Sequence Changes in a Three-Helix Minibinder Against a Chitinimonas Nuclease

The target is a nuclease from Chitinimonas, and the sequence used may be one domain of it: MKLATLSSHLLKARSWYCGLALLAIITATGYTFWPDEAPKAHLPIAAGNTLQGRVIEVLDGDTLDLIATNSHTYRVRLSYVDAPERDQPYGPLARQNLEQLLIGKQVLVLVHGQDKYGRLLGEVSRNGQDISEMQLQSGVAWHYLFFAQKQQDARQFARYQQLEETARQQGIGLWQDSQAEAPWDFRRKQHG
The starting binder is a minibinder of 64 residues: MNVTREELDEISRRLQAVLSTLYEILREHGDPDDEEEAHRNPLYQAIERVKKALSDVYAMKRAL

Co-folded model of the target and the binder:
Amino acid sequence: MKLATLSSHLLKARSWYCGLALLAIITATGYTFWPDEAPKAHLPIAAGNTLQGRVIEVLDGDTLDLIATNSHTYRVRLSYVDAPERDQPYGPLARQNLEQLLIGKQVLVLVHGQDKYGRLLGEVSRNGQDISEMQLQSGVAWHYLFFAQKQQDARQFARYQQLEETARQQGIGLWQDSQAEAPWDFRRKQHG
Amino acid sequence: MNVTREELDEISRRLQAVLSTLYEILREHGDPDDEEEAHRNPLYQAIERVKKALSDVYAMKRAL
């Protein structure tokens, strides 16, 4: 029988600890929290579930770190938008906009998935406001068709499209520059 | 250049209609499996080019 060696979160660890063992838990005359010596594991968060946490860092215009109520730190990538890279024109503007919206604040994340690096992909909201919509409205991100076309609800797709178009029409943020380069083209040139 | 607001409004309406049609075509068809193939896809490129033309037209309208 294998010991469960997850980074503990109290609620989920309690469920998992139902599993464990023969253990050395024999020291259990007092409940002892011992350090989790396994590699830090991000608990899987299934698509469709929500996560609540406080934003502790914003990395760029579509990526943030939060401390969740389960005490784990998660890196979250906003779904369906693509902001300029850190070193791309308008990248600092996009990051600053996200910082002003979220740093130190409680947010809700509707999880869409997780990538191979452990980032959660999801919709982030604060007080009912969709943060991807805010980034589009502010002209600091593209509606990202590659991902959105496959997975985004049709009504939300149309809404994101309209927000981007309105920002473009008004010349807001990066759209003051009609030659602004898309982040996917910028990344291709840097890697390619 | 003496392009009128009405002429620019007409141009932007036509480009917006083209863009709408391109989005419909995109939704009707499968897309590439990965991001780098997507950016080479002529349909994605056509969408991007129409958006850039719209940005230029909008900039001309703001300059009036």
The structures and outcomes alike are computed: every effect described here is read from a structure prediction model's score for the interface, and no experiment has confirmed any of them.

The first step is proline 32 to isoleucine, in the loop between the binder's first and second helices. Pro32 makes a hydrogen bond from its own backbone to the target's Lys150. Provided isoleucine 32 is present, the binder's hold on the target is predicted to tighten, and the replacement is carried forward. The backbone hydrogen bond is gone, and Ile32 only grazes Phe146, Gln149 and Lys150, while the binder's Tyr23 gains a hydrogen bond to Gln161. The contacts at position 32 do not explain the gain; the new bond at Tyr23 may contribute.

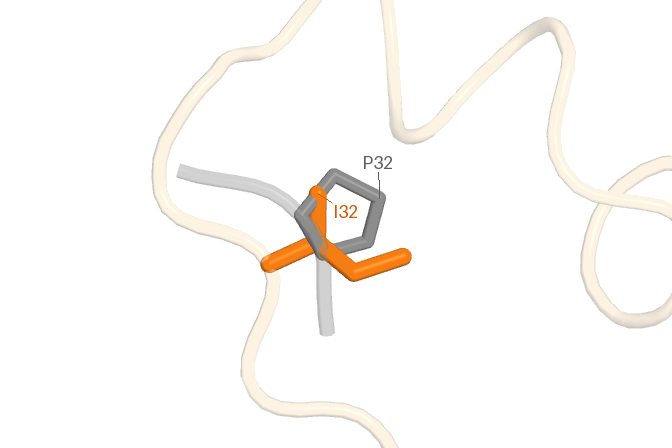
Close-up of proline 32 to isoleucine, with the old side chain in gray and the new one in orange; no target residue, which would be blue, is close enough to be drawn. Only one of the repeated predictions is pictured each time, with dashes for its possible hydrogen bonds; some don't hold up in repeat predictions, and the text doesn't count them.

The second step is lysine 51 to glutamate, in the third helix. Lys51 forms a salt bridge with the target's Glu164 and packs against Arg168, although that arginine carries the same charge. Glutamate 51 versus the incumbent, in predicted binding: a large advantage to the incumbent, which stays. Glu51 still packs against Arg168 but now sits near Glu164, a like charge, and the binder's Glu48 loses its packing on Trp184. The likely reason is the exchange of an attraction to Glu164 for a repulsion.

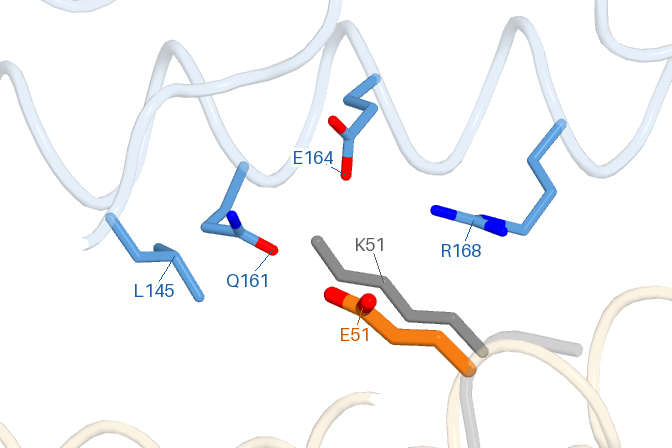
Close-up of lysine 51 to glutamate, with the target's Leu145, Gln161, Glu164 and Arg168.

The third step makes four replacements together: glycine 30 to glutamate, alanine 38 to proline, glutamate 48 to leucine and arginine 62 to tyrosine. In the incumbent, Gly30 in the loop hydrogen-bonds through its backbone to Gln149, Ala38 in the second helix packs against Phe146, and Glu48 in the third helix lies against Trp184. Arg62, near the end of that helix, reaches the backbone of Gln169 and packs on Gln170. My guess, following the prediction, is that the set weakens binding severely, and the incumbent stays. The model no longer places the binder reliably, so no new contacts can be read and no single replacement can be blamed. Proline within a helix is a plausible contributor, since it disrupts helical hydrogen bonding.

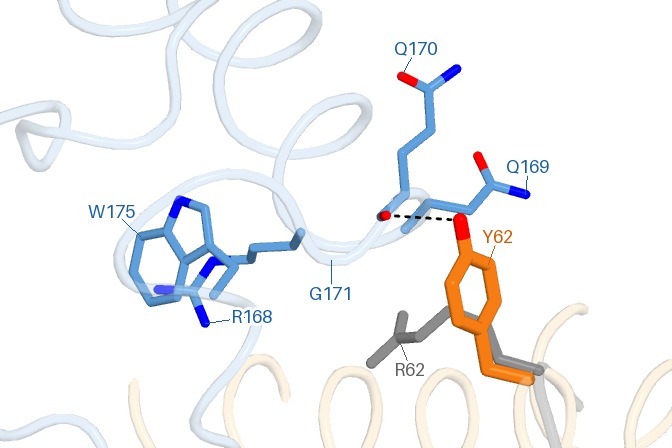
Close-up of arginine 62 to tyrosine, with the target's Arg168, Gln169, Gln170, Gly171 and Trp175.

The fourth step is aspartate 56 to tyrosine, in the third helix, where Asp56 has only marginal contact with the target's Ser178 and Gln179. When tyrosine 56 is introduced into the incumbent, predicted binding holds steady, and the incumbent is kept. Tyr56 packs on Ser178 and hydrogen-bonds to Gln179, but the binder's Tyr23 loses its bond to Gln161 and Glu35 its packing on Tyr144. The larger side chain's local gains are perhaps offset by these losses.

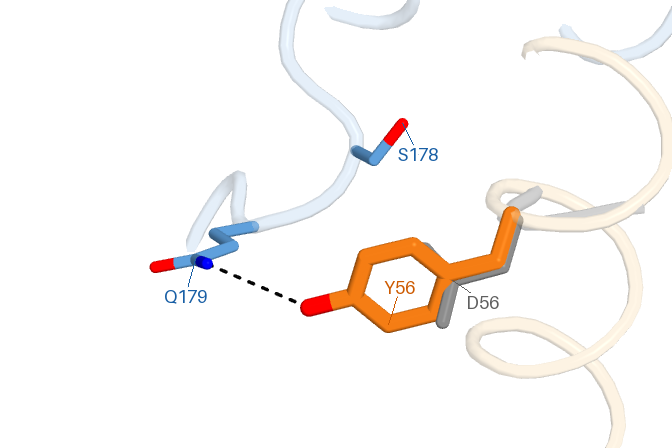
Close-up of aspartate 56 to tyrosine, with the target's Ser178 and Gln179.

The fifth step combines aspartate 34 to arginine, glutamate 35 to valine, alanine 38 to proline and aspartate 56 to glutamate. Asp34, in the loop, hardly meets Phe146. Glu35, in the second helix, does far more: it hydrogen-bonds to Tyr144, packs on Tyr144 and Phe146, and forms a salt bridge with Arg187. Ala38 packs on Phe146, and Asp56 lies at the margin. After these replacements, the binder is predicted to hold on to the target more loosely than the incumbent does, so none is kept. Val35 only grazes Phe146, Arg34 has no lasting contact, Pro38 still packs on Phe146, and Glu56 hydrogen-bonds to Gln179. Uncharged valine cannot replace the salt bridge to Arg187, which may account for part of the loss, but the four effects are not separated.

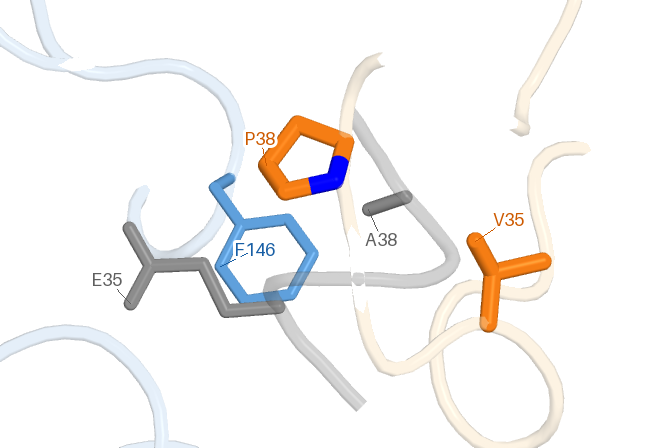
Close-up of glutamate 35 to valine and alanine 38 to proline, with the old binder laid onto the new pose and the target's Phe146.

The sixth step is arginine 27 to glutamate, in the first helix. The side chain of Arg27 hydrogen-bonds to the target's backbone at Ala148 and Gln152 and packs on Phe157. Provided glutamate 27 is present, the binder's hold on the target is predicted to loosen, and the incumbent stays. Glu27 makes only slight contact with Gln149, and the salt bridge between the binder's Glu35 and Arg187 is lost as well. The shorter, oppositely charged side chain probably cannot recover what arginine provides.

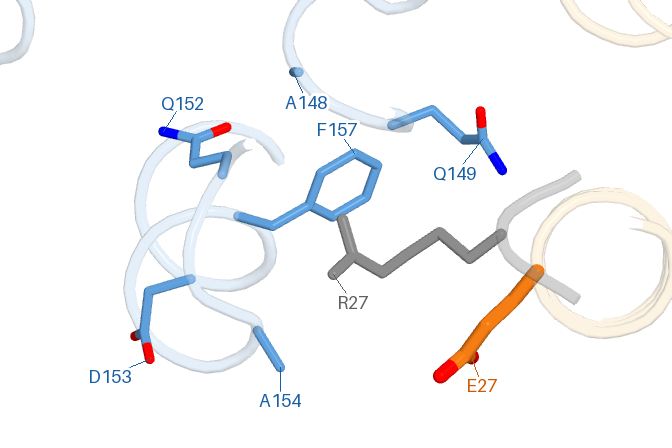
Close-up of arginine 27 to glutamate, with the target's Ala148, Gln149, Gln152, Asp153, Ala154 and Phe157.

The seventh step joins leucine 26 to glutamine, glutamate 36 to tyrosine, glutamate 48 to lysine and tyrosine 58 to phenylalanine. Leu26, in the first helix, packs on Leu145 and Gln149; Glu36, in the second, has no stable contact; Glu48 packs on Trp184. Tyr58, in the third helix, hydrogen-bonds to Glu165 and packs on Glu165, Arg168 and Gln169. The fourfold variant versus the incumbent, in predicted binding: a large advantage to the incumbent, which remains. Gln26 loses Leu145, and Phe58 loses its contacts with Glu165. Tyr36 gains packing on Arg188, and Lys48 a salt bridge with Asp185, though near the like-charged Arg188. Placing polar glutamine against a greasy leucine may be part of the cost, but the set cannot be divided.

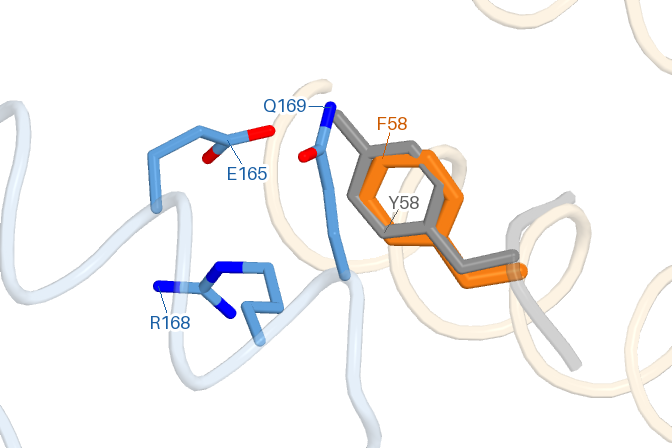
Close-up of tyrosine 58 to phenylalanine, with the target's Glu165, Arg168 and Gln169.

The eighth step is alanine 38 to phenylalanine, in the second helix, where Ala38 packs only on the target's Phe146. My guess, again from the prediction, is that phenylalanine 38 strengthens binding, and it joins isoleucine 32 in the incumbent. Phe38 packs on Leu145, Phe146 and Gln149. The binder's Tyr44 gives up Phe146 but gains a hydrogen bond to Trp184, and Ser55 gains one to Arg168. A large aromatic ring probably suits this hydrophobic patch better than a single methyl group does.

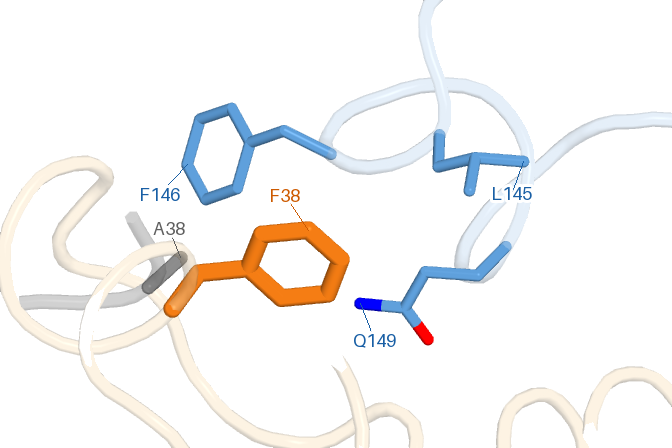
Close-up of alanine 38 to phenylalanine, with the target's Leu145, Phe146 and Gln149.

The ninth step returns to lysine 51 to glutamate, now alongside Phe38. Lys51 keeps its salt bridge with Glu164 and its packing on Arg168. When glutamate 51 is introduced into this incumbent, predicted binding holds steady, and lysine is retained. Glu51 is again near Glu164, but this time it also forms a salt bridge with Arg168. That attraction may compensate for the repulsion, which would fit the different result in the earlier background.

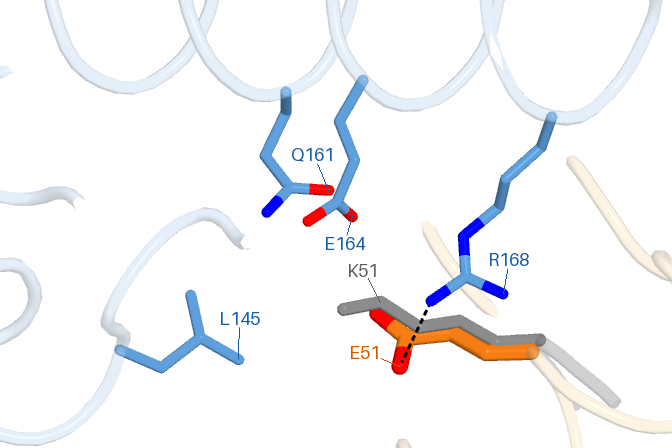
Close-up of lysine 51 to glutamate, in the incumbent with phenylalanine 38, with the target's Leu145, Gln161, Glu164 and Arg168.

The tenth step is glutamate 10 to arginine, in the first helix, at a position without stable target contact. After this replacement, the binder is predicted to hold on to the target about as tightly as the incumbent does, and the incumbent stays. Arg10 makes no stable contact either, so even a reversal of charge appears to matter little here.

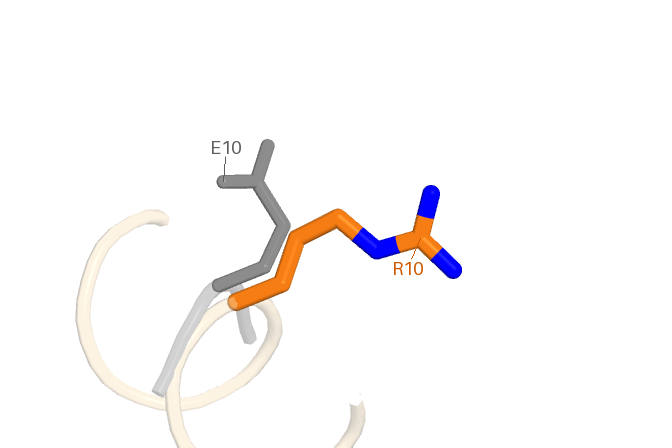
Close-up of glutamate 10 to arginine, with no target residue close enough to be drawn.

The eleventh step is glycine 30 to proline, in the loop, where Gly30 now only skims Gln149 and Lys150. Provided proline 30 is present, the binder's hold on the target is predicted to stay as it is, and glycine is kept. Pro30 packs on Lys150, and the backbone of Ile32 gains a hydrogen bond to the same lysine. These additions seem too small to shift the prediction.

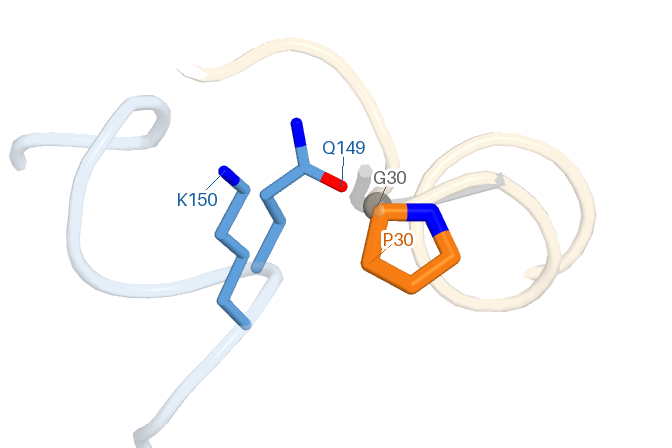
Close-up of glycine 30 to proline, with the target's Gln149 and Lys150.

The twelfth step is isoleucine 32 to valine, in the same loop. Ile32 lightly touches Phe146, Gln149 and Lys150. Valine 32 versus the incumbent, in predicted binding: a tie, and isoleucine stays. Val32 keeps the light contact with Phe146 and Gln149, and the binder's Asp31 now packs on Lys150. The two side chains are similarly hydrophobic, so a small difference in size probably counts for little.

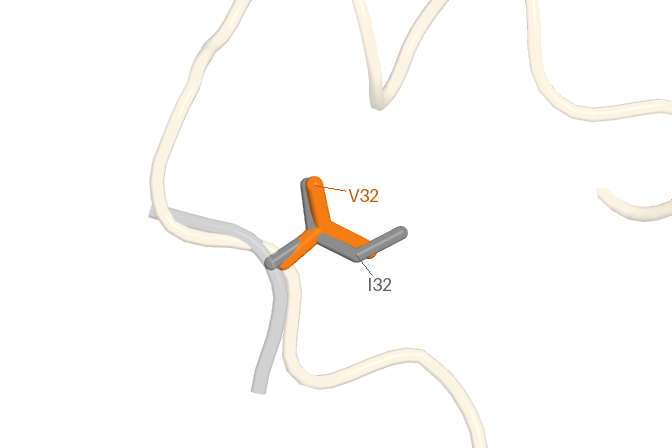
Close-up of isoleucine 32 to valine, with no target residue close enough to be drawn.

The thirteenth step is tyrosine 58 to tryptophan, in the third helix. Tyr58 hydrogen-bonds to Glu165 and packs on Glu165, Arg168 and Gln169. My guess, in line with the prediction, is that tryptophan 58 leaves binding unchanged, and tyrosine stays. Trp58 packs on the same three residues without the hydrogen bond, while the binder's Gln16 gains one to Glu165. The large aromatic surface is preserved, which may be why the exchange is neutral.

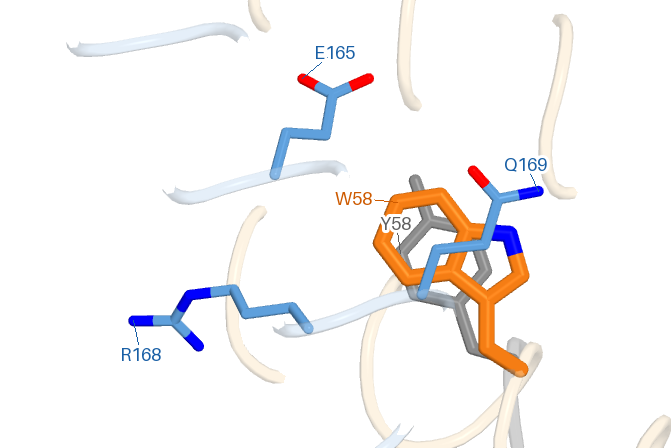
Close-up of tyrosine 58 to tryptophan, with the target's Glu165, Arg168 and Gln169.

The fourteenth step is leucine 54 to glutamine, in the third helix, where Leu54 has only faint contact with Glu165. When glutamine 54 is introduced into the incumbent, predicted binding holds steady, and leucine is retained. Gln54 hydrogen-bonds to Arg168, as its polar side chain allows, but this one bond seems to add little.

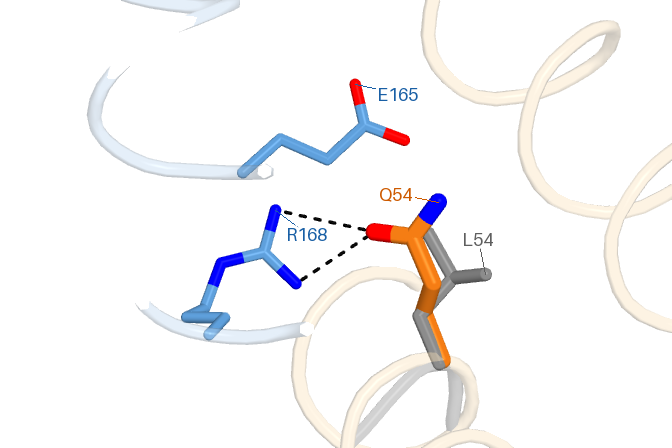
Close-up of leucine 54 to glutamine, with the target's Glu165 and Arg168.

The fifteenth step is arginine 27 to histidine, in the first helix. Arg27 hydrogen-bonds to the backbone of Ala148 and Gln152 and packs on Ala154 and Phe157. After this replacement, the binder is predicted to hold on to the target about as tightly as the incumbent does, and arginine stays. His27 keeps the bond to Gln152 and the packing on Ala154 and Phe157, and adds packing on Gln149. Retaining much of the contact probably spares it the loss predicted for glutamate.

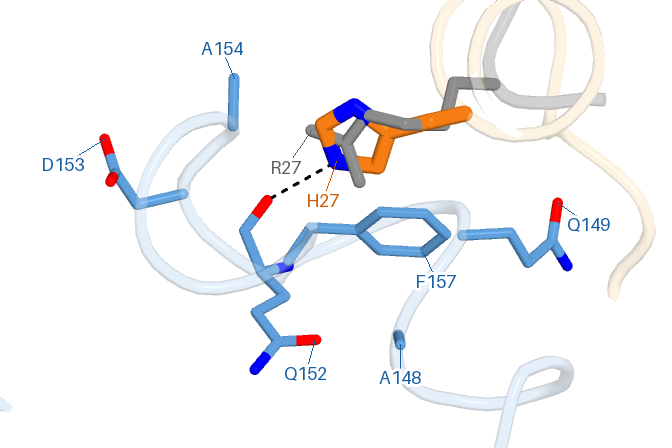
Close-up of arginine 27 to histidine, with the target's Ala148, Gln149, Gln152, Asp153, Ala154 and Phe157.

The sixteenth step is glutamate 36 to glutamine, in the second helix, where Glu36 brushes against Arg188. Provided glutamine 36 is present, the binder's hold on the target is predicted to stay the same, and glutamate is kept. Gln36 has no lasting contact. The original touch is so slight that removing the charge probably costs little.

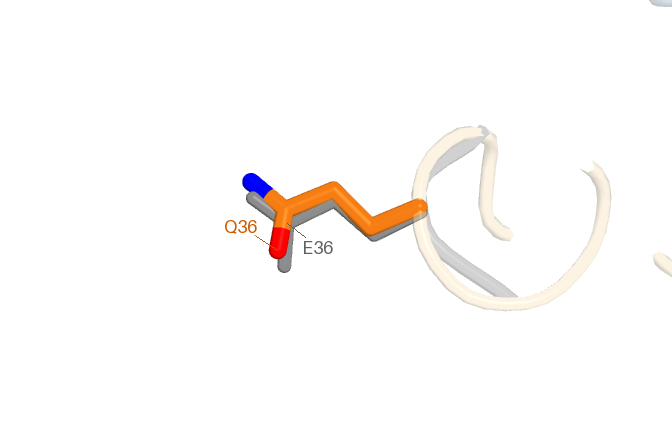
Close-up of glutamate 36 to glutamine, with the old binder laid onto the new pose and no target residue close enough to be drawn.

The seventeenth step combines isoleucine 11 to alanine, glycine 30 to methionine, lysine 51 to glutamate and serine 55 to aspartate. Ile11, in the first helix, has no stable contact, and Gly30 only skims Gln149 and Lys150. In the third helix, Lys51 pairs with Glu164 and packs on Arg168, to which Ser55 hydrogen-bonds. The fourfold variant versus the incumbent, in predicted binding: an advantage to the variant, and all four replacements are carried forward. Met30 packs on Gln149, while Glu51 and Asp55 both form salt bridges with Arg168; Ala11 remains without contact. Two acids around one arginine may help, but glutamate 51 alone is neutral in the preceding background, and the other three are not tested singly.

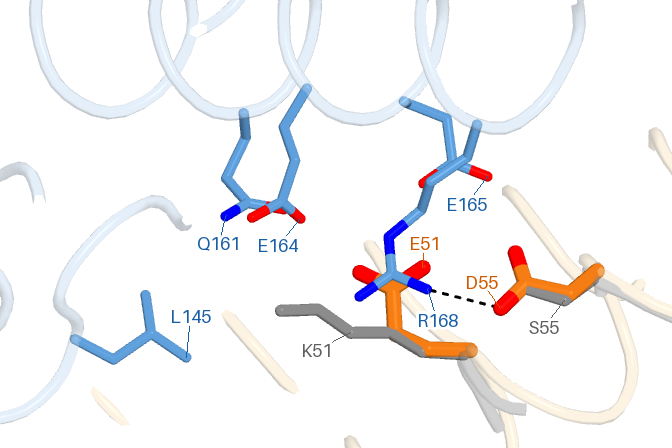
Close-up of lysine 51 to glutamate and serine 55 to aspartate, with the target's Leu145, Gln161, Glu164, Glu165 and Arg168.

The eighteenth step is glutamate 51 to arginine. Glu51 forms a salt bridge with Arg168 and packs on it, but lies near the like-charged Glu164 and Glu165. My guess, as the prediction has it, is that arginine 51 leaves binding unchanged, and glutamate stays. Arg51 forms a salt bridge with Glu165 and still packs on Arg168, now a like charge. With target residues of both signs nearby, either charge probably finds one partner and one opponent.

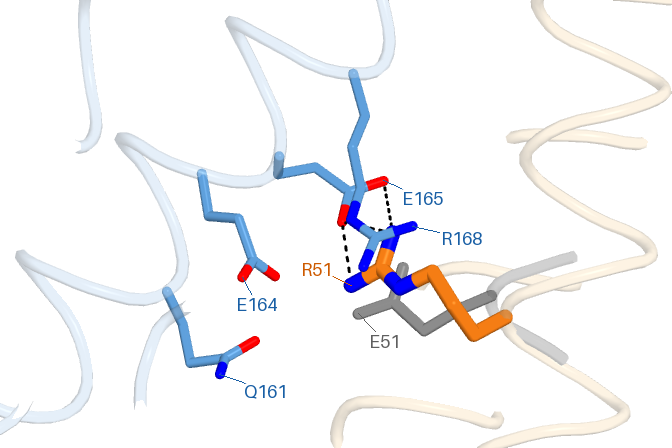
Close-up of glutamate 51 to arginine, with the target's Gln161, Glu164, Glu165 and Arg168.

The best design overall is therefore the one from the seventeenth step, which carries alanine 11, methionine 30, isoleucine 32, phenylalanine 38, glutamate 51 and aspartate 55. It is predicted to bind far better than the starting binder: MNVTREELDEASRRLQAVLSTLYEILREHMDIDDEEEFHRNPLYQAIERVEKALDDVYAMKRAL

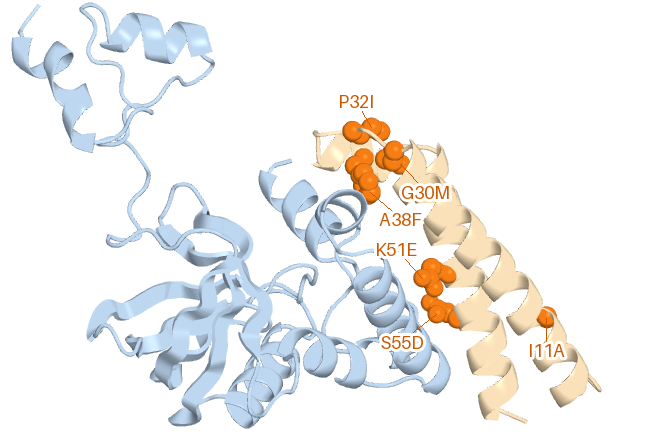
The whole final complex, with the target in pale blue, the binder in pale orange and the side chains that differ from the start as orange spheres.

What this target wants from a binder, as far as the predictions go, is first a hydrophobic and aromatic surface against Leu145, Phe146 and Phe157. Tyr23, Leu26, Phe38 and Tyr44 supply it, and phenylalanine 38 has the clearest support because it is tested alone. Proline 38 is best avoided, though it appears only in losing groups. Position 27 favors a side chain that both packs and hydrogen-bonds to the target's backbone: arginine and histidine serve equally, whereas glutamate is predicted to weaken binding. Position 58 favors a large aromatic residue, tyrosine or tryptophan; phenylalanine is seen only within a losing group.

Charge should follow the target's own. Asp31 and Asp33 pair with Lys150, and Glu35 with Arg187, so acids are reasonable there, although only position 35 is varied, and then in company. Near Arg168, aspartate 55 belongs to a favorable set but is not isolated. Position 51 depends on its surroundings: glutamate is strongly unfavorable in one background and neutral in another, and arginine matches it in the last. In the loop, position 32 accepts isoleucine or valine, and position 30 tolerates proline, while methionine there is supported only as part of a set. Arg62, which reaches the backbone of Arg168 and Gln169, is sensibly kept, though its one replacement comes in a group. Positions 10 and 36 make little contact, and the single replacements there change little, so the predictions favor spending design effort elsewhere.